# Tuning a minibinder against a Brassicaceae protein

The target was a reverse transcriptase zinc-binding domain-containing protein from Brassicaceae, possibly just one domain of it.

Target sequence: MWTANYDRLPTRARLAAWGMAISPLCPFCSNYEESRDHLFLGCEYSKEVWGGVFARCHPPSHTFTNWAELLSWIRGAPPKLILLRKLATQSTVYHLWKQRNNLIHNQTSVPAATVFHAIDKEIRNIISTRRHRKHFDKLMILWLR

Starting binder: ADLEKIDKRVDSLYDDFEKRFPRFVEEYEKFAERVRKGKDSESSSDVKKFIKKVDNKFFQKVLQDLLPKIAKLLAEE

Every structure and every effect on binding described here was predicted by computer, not measured.

Trial 1. V25L, in the binder's first helix, made no real difference to predicted binding. Valine and leucine both rested against the target's R8, so the extra carbon found no new partner, while binder E29 lost its salt bridge to target R14. The starting design remained the incumbent, the best so far.

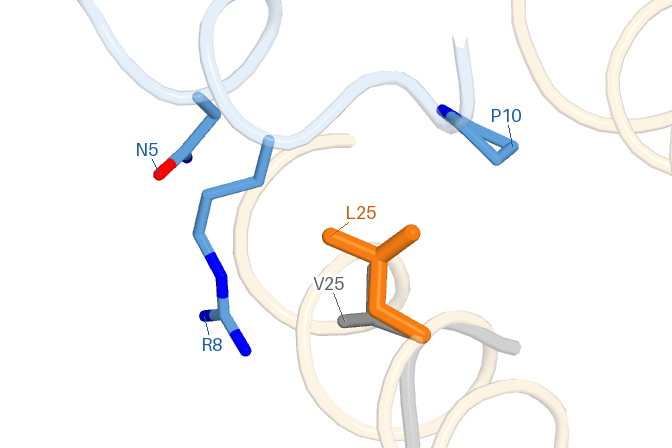
V25L near target N5, R8 and P10, with the old side chain in gray, the new in orange and target residues in blue. These views use one predicted model apiece and draw its polar contacts as dashes; some don't hold up in repeat predictions, and the text doesn't count them.

Trial 2. The F21W/E29I/L74K variant's predicted affinity fell sharply, and it could not be placed reliably on the target. In the incumbent, F21 touched the target's N5, E29 paired with its R8 and R14, and L74, in the second helix, lay against its L87 and F136. Added bulk, lost salt bridges and a charge in a greasy spot were all plausible causes.

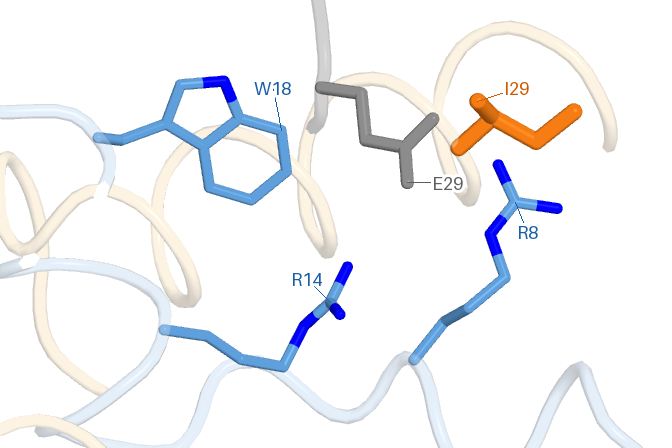
E29I laid onto the earlier design's pose, beside target R8, R14 and W18.

Trial 3. With the incumbent as the baseline, D7A left predicted affinity about level and was not kept. This first-helix aspartate had formed a salt bridge with the target's K86, whereas alanine only grazed I82, L83 and K86. The bridge seemed dispensable, perhaps because binder D11 also paired with that lysine.

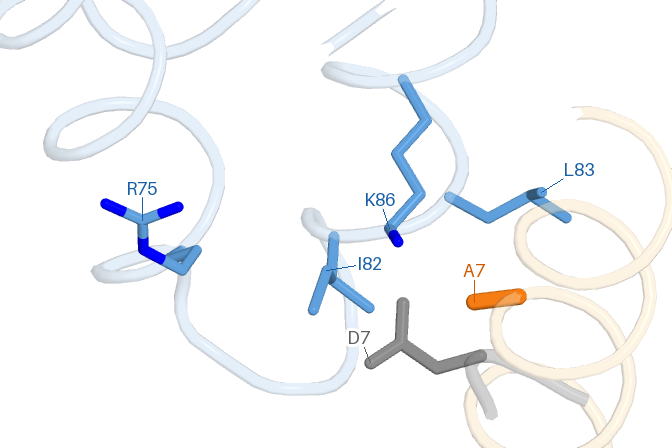
D7A among target R75, I82, L83 and K86.

Trial 4. L3K/D7A/E18R, all in the first helix, brought a large predicted loss and no trustworthy model of the complex. L3 had leaned on the target's K80 and H135, and E18 had hydrogen-bonded to its T3. Since D7A alone was tolerated, suspicion fell on the new positive charges near a lysine-bearing surface, though neither was tested separately.

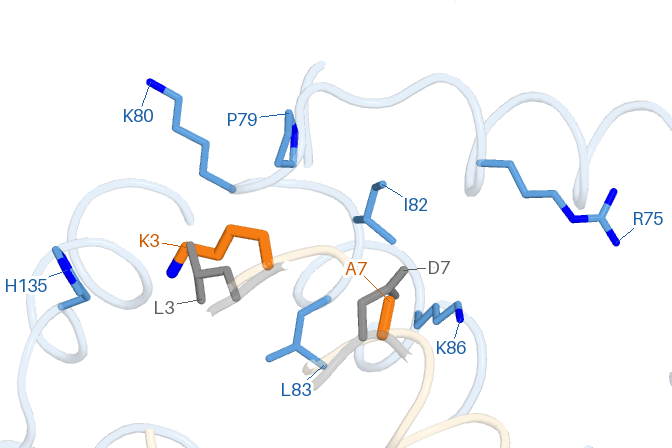
L3K and D7A near target K80, I82, L83, K86 and H135.

Trial 5. The F17H variant's modelled affinity increased, making it the incumbent. Phenylalanine at this first-helix position had no consistent target contact, and histidine just brushed the target's Y6. Nearby, binder V10 gained target L83, and binder Y14 left target M1 and hydrogen-bonded to the backbone of K86. A smaller, more polar ring may have let the helix settle better.

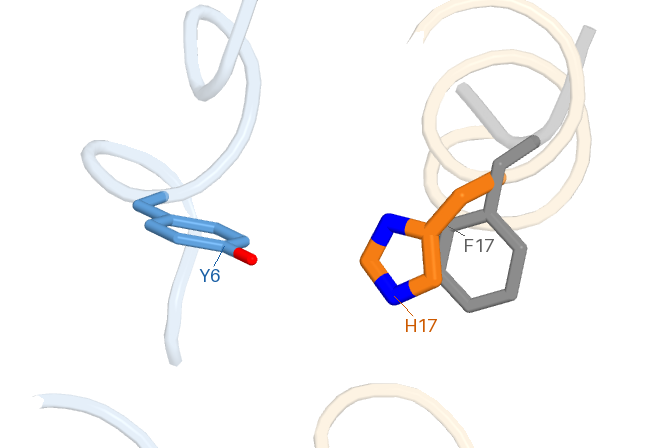
F17H next to target Y6.

Trial 6. Against that baseline, L3V/A32I/E77S greatly lowered predicted affinity, leaving the binder's placement uncertain. Valine shortened a side chain that had reached the target's K80 and H135, isoleucine added branched bulk near its W18, and serine replaced a terminal glutamate that hardly met its R133. No single swap could be blamed.

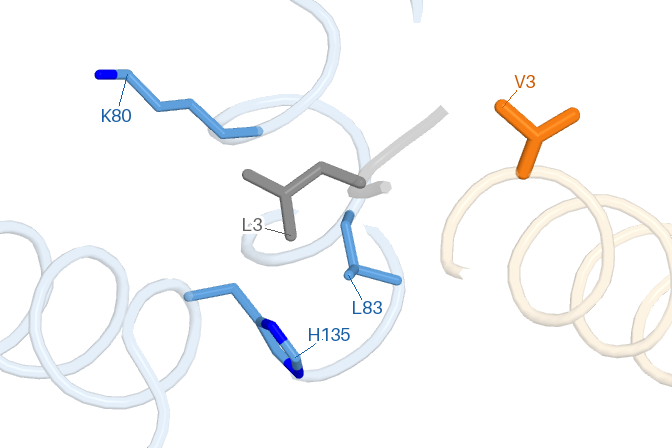
L3V laid onto the earlier design's pose, with target K80, L83 and H135.

Trial 7. L63M, in the second helix, produced a predicted gain and was carried forward. Leucine had nestled against the target's Y6, Y94 and W97, with a backbone hydrogen bond to Q90. Methionine kept all of these and also reached L9. Its longer, flexible side chain probably fitted this aromatic pocket more fully.

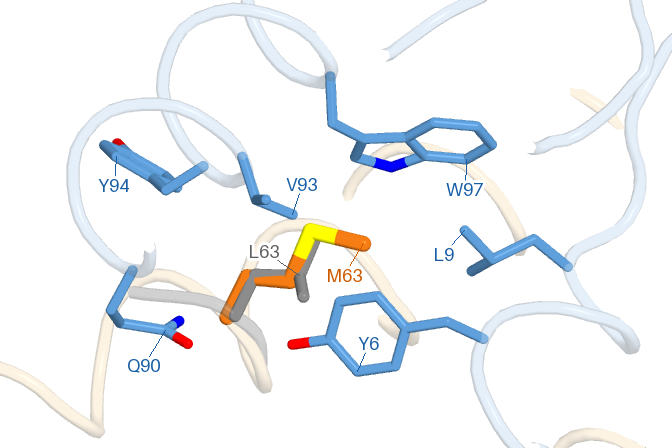
L63M among target Y6, L9, Q90, V93, Y94 and W97.

Trial 8. The E76I variant's predicted affinity decreased. The glutamate, at the end of the second helix, had only skimmed the target's R130, and isoleucine found no lasting partner. Binder A71 also lost target I126. A hydrophobic group may have been a poor trade for an exposed acid near an arginine.

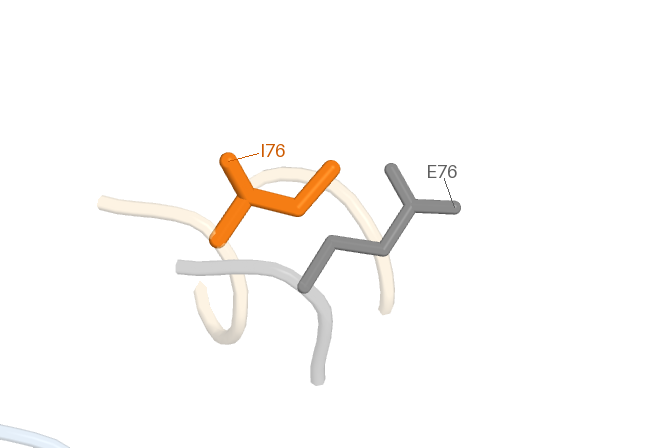
E76I, with no target residue close enough to draw.

Trial 9. Relative to the incumbent, L66H cut predicted affinity steeply. Like leucine, histidine lay against the target's Q90 from the second helix, and it even added a hydrogen bond. However, binder F59 lost target L9 and P10, and binder D55 lost its packing against W97. The new bond apparently did not repay the disturbance along the helix.

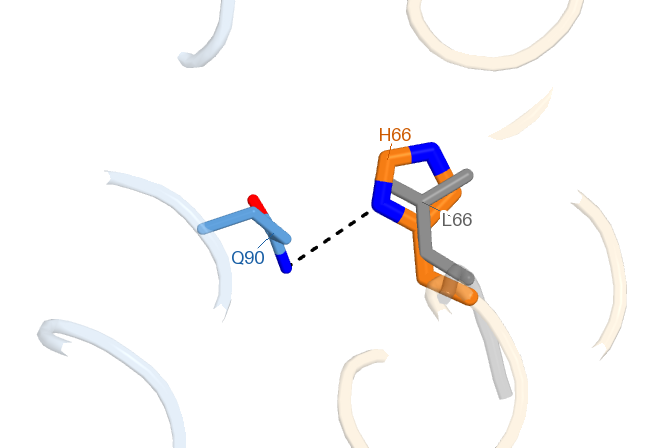
L66H beside target Q90.

Trial 10. V25L, now on a binder carrying F17H/L63M, gave a large predicted loss. Either side chain again touched the target's R8, so the local contacts did not explain it, although binder Y14 lost its bond to the target's K86 backbone. A swap that had been neutral in one background proved costly in another.

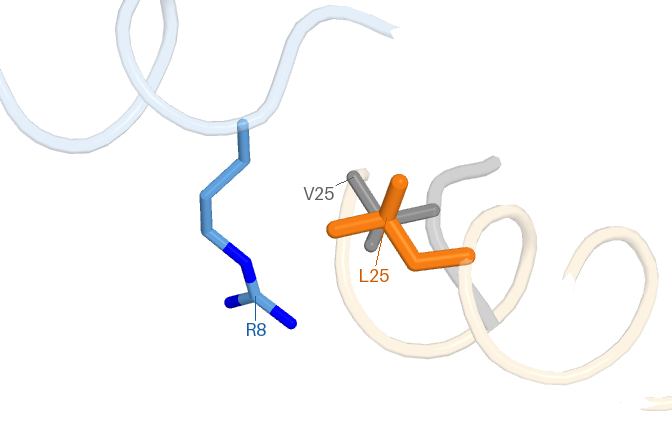
V25L against target R8.

Trial 11. The P22S/A32F/S44E variant's computed affinity rose, and it became the incumbent. In the first helix, serine hydrogen-bonded to the target's N5, which proline had scarcely touched. Position 32 went from contacting the target's W18 and M20 to covering L15 and M20, a hydrophobic patch suited to phenylalanine. Neither serine nor glutamate at 44, in the second helix, engaged the target steadily. The credit could not be divided.

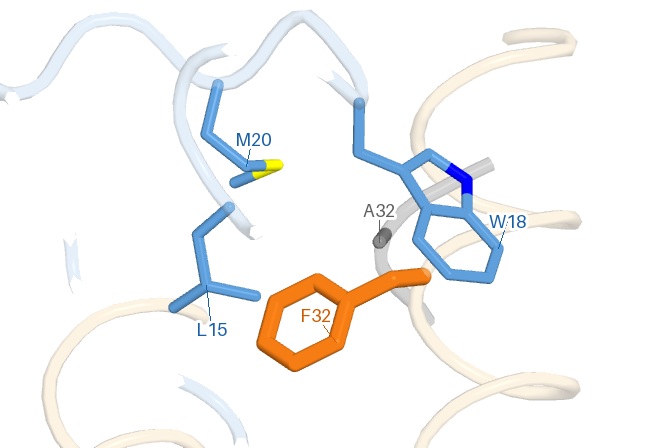
A32F beside target L15, W18 and M20.

Trial 12. From this baseline, Y28F/Q60M/L74I lowered predicted affinity by a wide margin. Without its hydroxyl, first-helix residue 28 lost hydrogen bonds to the target's R14 and R8 backbone. M60 still lay against the target's Y94, W97 and K98 but lacked glutamine's bond to N101. I74 kept target F136 but lost a backbone bond to H132. Preserved packing seemingly could not replace the polar contacts.

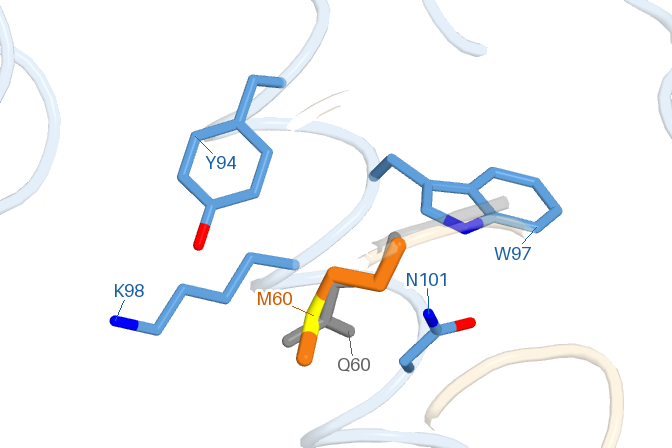
Q60M among target Y94, W97, K98 and N101.

Trial 13. E29K/K52L/L66Y led to a large predicted loss. E29 had formed salt bridges with the target's R8 and R14, whereas lysine put a positive charge beside R8. L52 and Y66, in the second helix, kept their predecessors' contacts with target H105 and Q90, respectively. Charge reversal was the obvious suspect, though a ring at 66 had already fared badly alone.

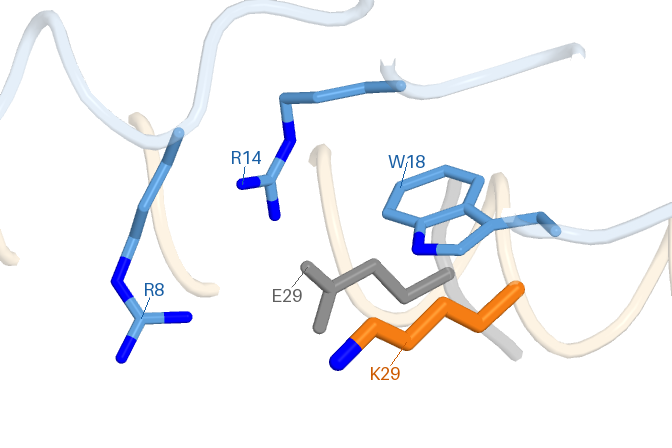
E29K facing target R8, R14 and W18.

Trial 14. The I6M variant's predicted affinity was roughly maintained, and the incumbent stayed. Isoleucine, early in the first helix, had touched the target's H135, while methionine made no persistent contact. That interaction apparently contributed little.

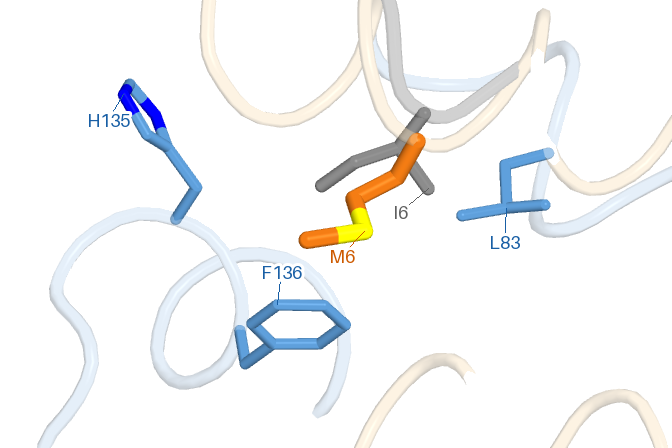
I6M near target L83, H135 and F136.

Trial 15. Compared with the incumbent, Y14D lowered predicted affinity. From the first helix, tyrosine had spanned the target's W2 and Q90 and hydrogen-bonded to its K86 backbone. Aspartate formed hydrogen bonds with W2 but reached neither of the others, and binder H17 lost a bond to target Y6. The ring's reach probably mattered more than the new bonds.

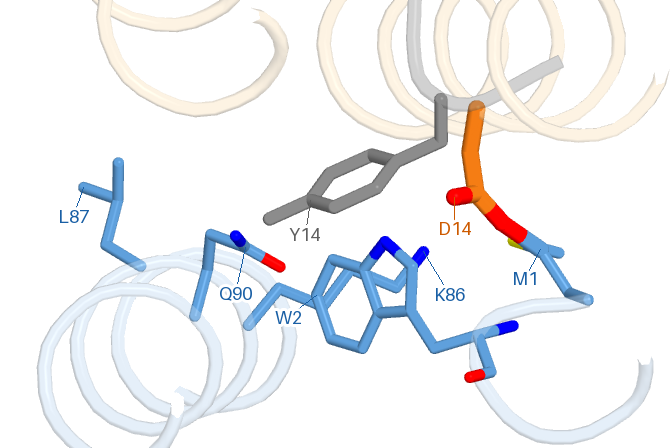
Y14D with target M1, W2, K86, L87 and Q90.

Trial 16. E33D made no appreciable difference to modelled binding and was not adopted. The shorter acid gave up a hydrogen bond from the first helix to the target's W18, suggesting that this bond was optional.

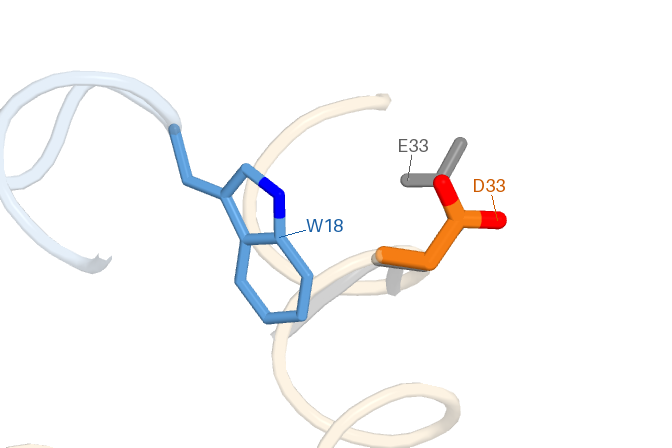
E33D near target W18.

Trial 17. The D11Q/Y28K/V47I variant's predicted affinity dropped heavily. Q11 reduced a salt bridge with the target's K86 to a hydrogen bond, and second-helix residue 47 remained marginal to its M20. K28 lost tyrosine's entire hold on target R8, P10 and R14. Lysine among arginines seemed the likeliest cause, though it was not isolated.

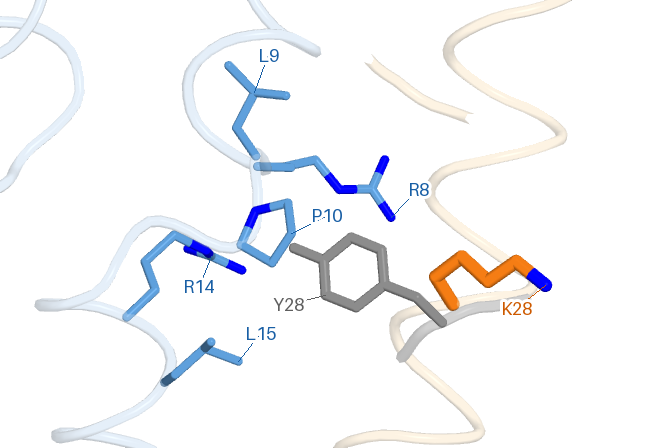
Y28K with target R8, L9, P10, R14 and L15.

Trial 18. Set against the incumbent, F21W sharply lowered predicted affinity. Phenylalanine had fitted against the target's N5, Y6 and L9, but tryptophan kept only N5. Binder H17 and Y28 also lost their bonds to target Y6 and R14, respectively. The larger ring probably did not fit, which may also have contributed in trial 2.

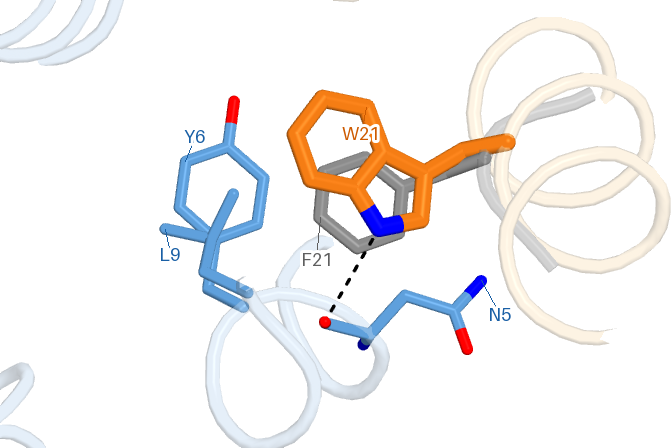
F21W beside target N5, Y6 and L9.

The best design overall came from trial 11. It carried F17H/P22S/A32F/S44E/L63M, had a confidently modelled interface, and was predicted to bind far better than the start.

Final binder: ADLEKIDKRVDSLYDDHEKRFSRFVEEYEKFFERVRKGKDSESESDVKKFIKKVDNKFFQKVMQDLLPKIAKLLAEE

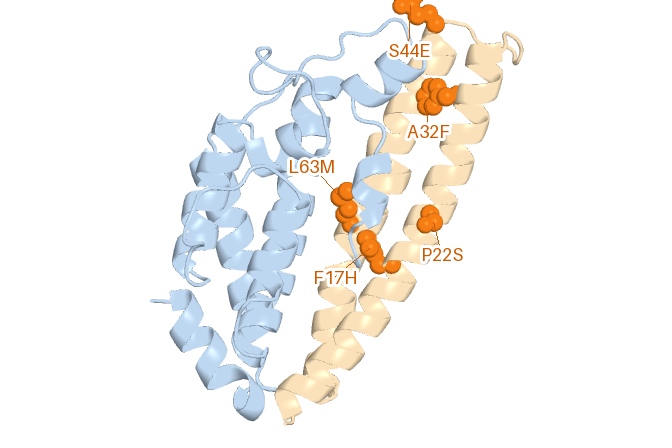
The final complex, with the target in pale blue, the binder in pale orange and side chains that differ from the start as orange spheres.

The predictions favored a closely fitted hydrophobic center. Single swaps supported methionine at binder position 63 for the pocket around target Y6, L9, Y94 and W97, along with phenylalanine at 21, tyrosine at 14, leucine at 66 and valine at 25. They also favored histidine at 17, beside target Y6, and glutamate over isoleucine at 76.

Grouped swaps pointed less firmly to tyrosine at 28 and an acid at 29 for the target's R8 and R14, glutamine at 60 for its N101, serine at 22 for its N5, and phenylalanine at 32 for its L15 and M20. Binder D55, F59 and L67 made extensive modelled contacts but were never varied, while positions 6, 7 and 33 tolerated the swaps tried. Overall, the predictions argued against extra bulk at 21 and 25, rings at 66, positive charges facing the target's arginines and lysines, and trading a well-fitted side chain for a new hydrogen bond.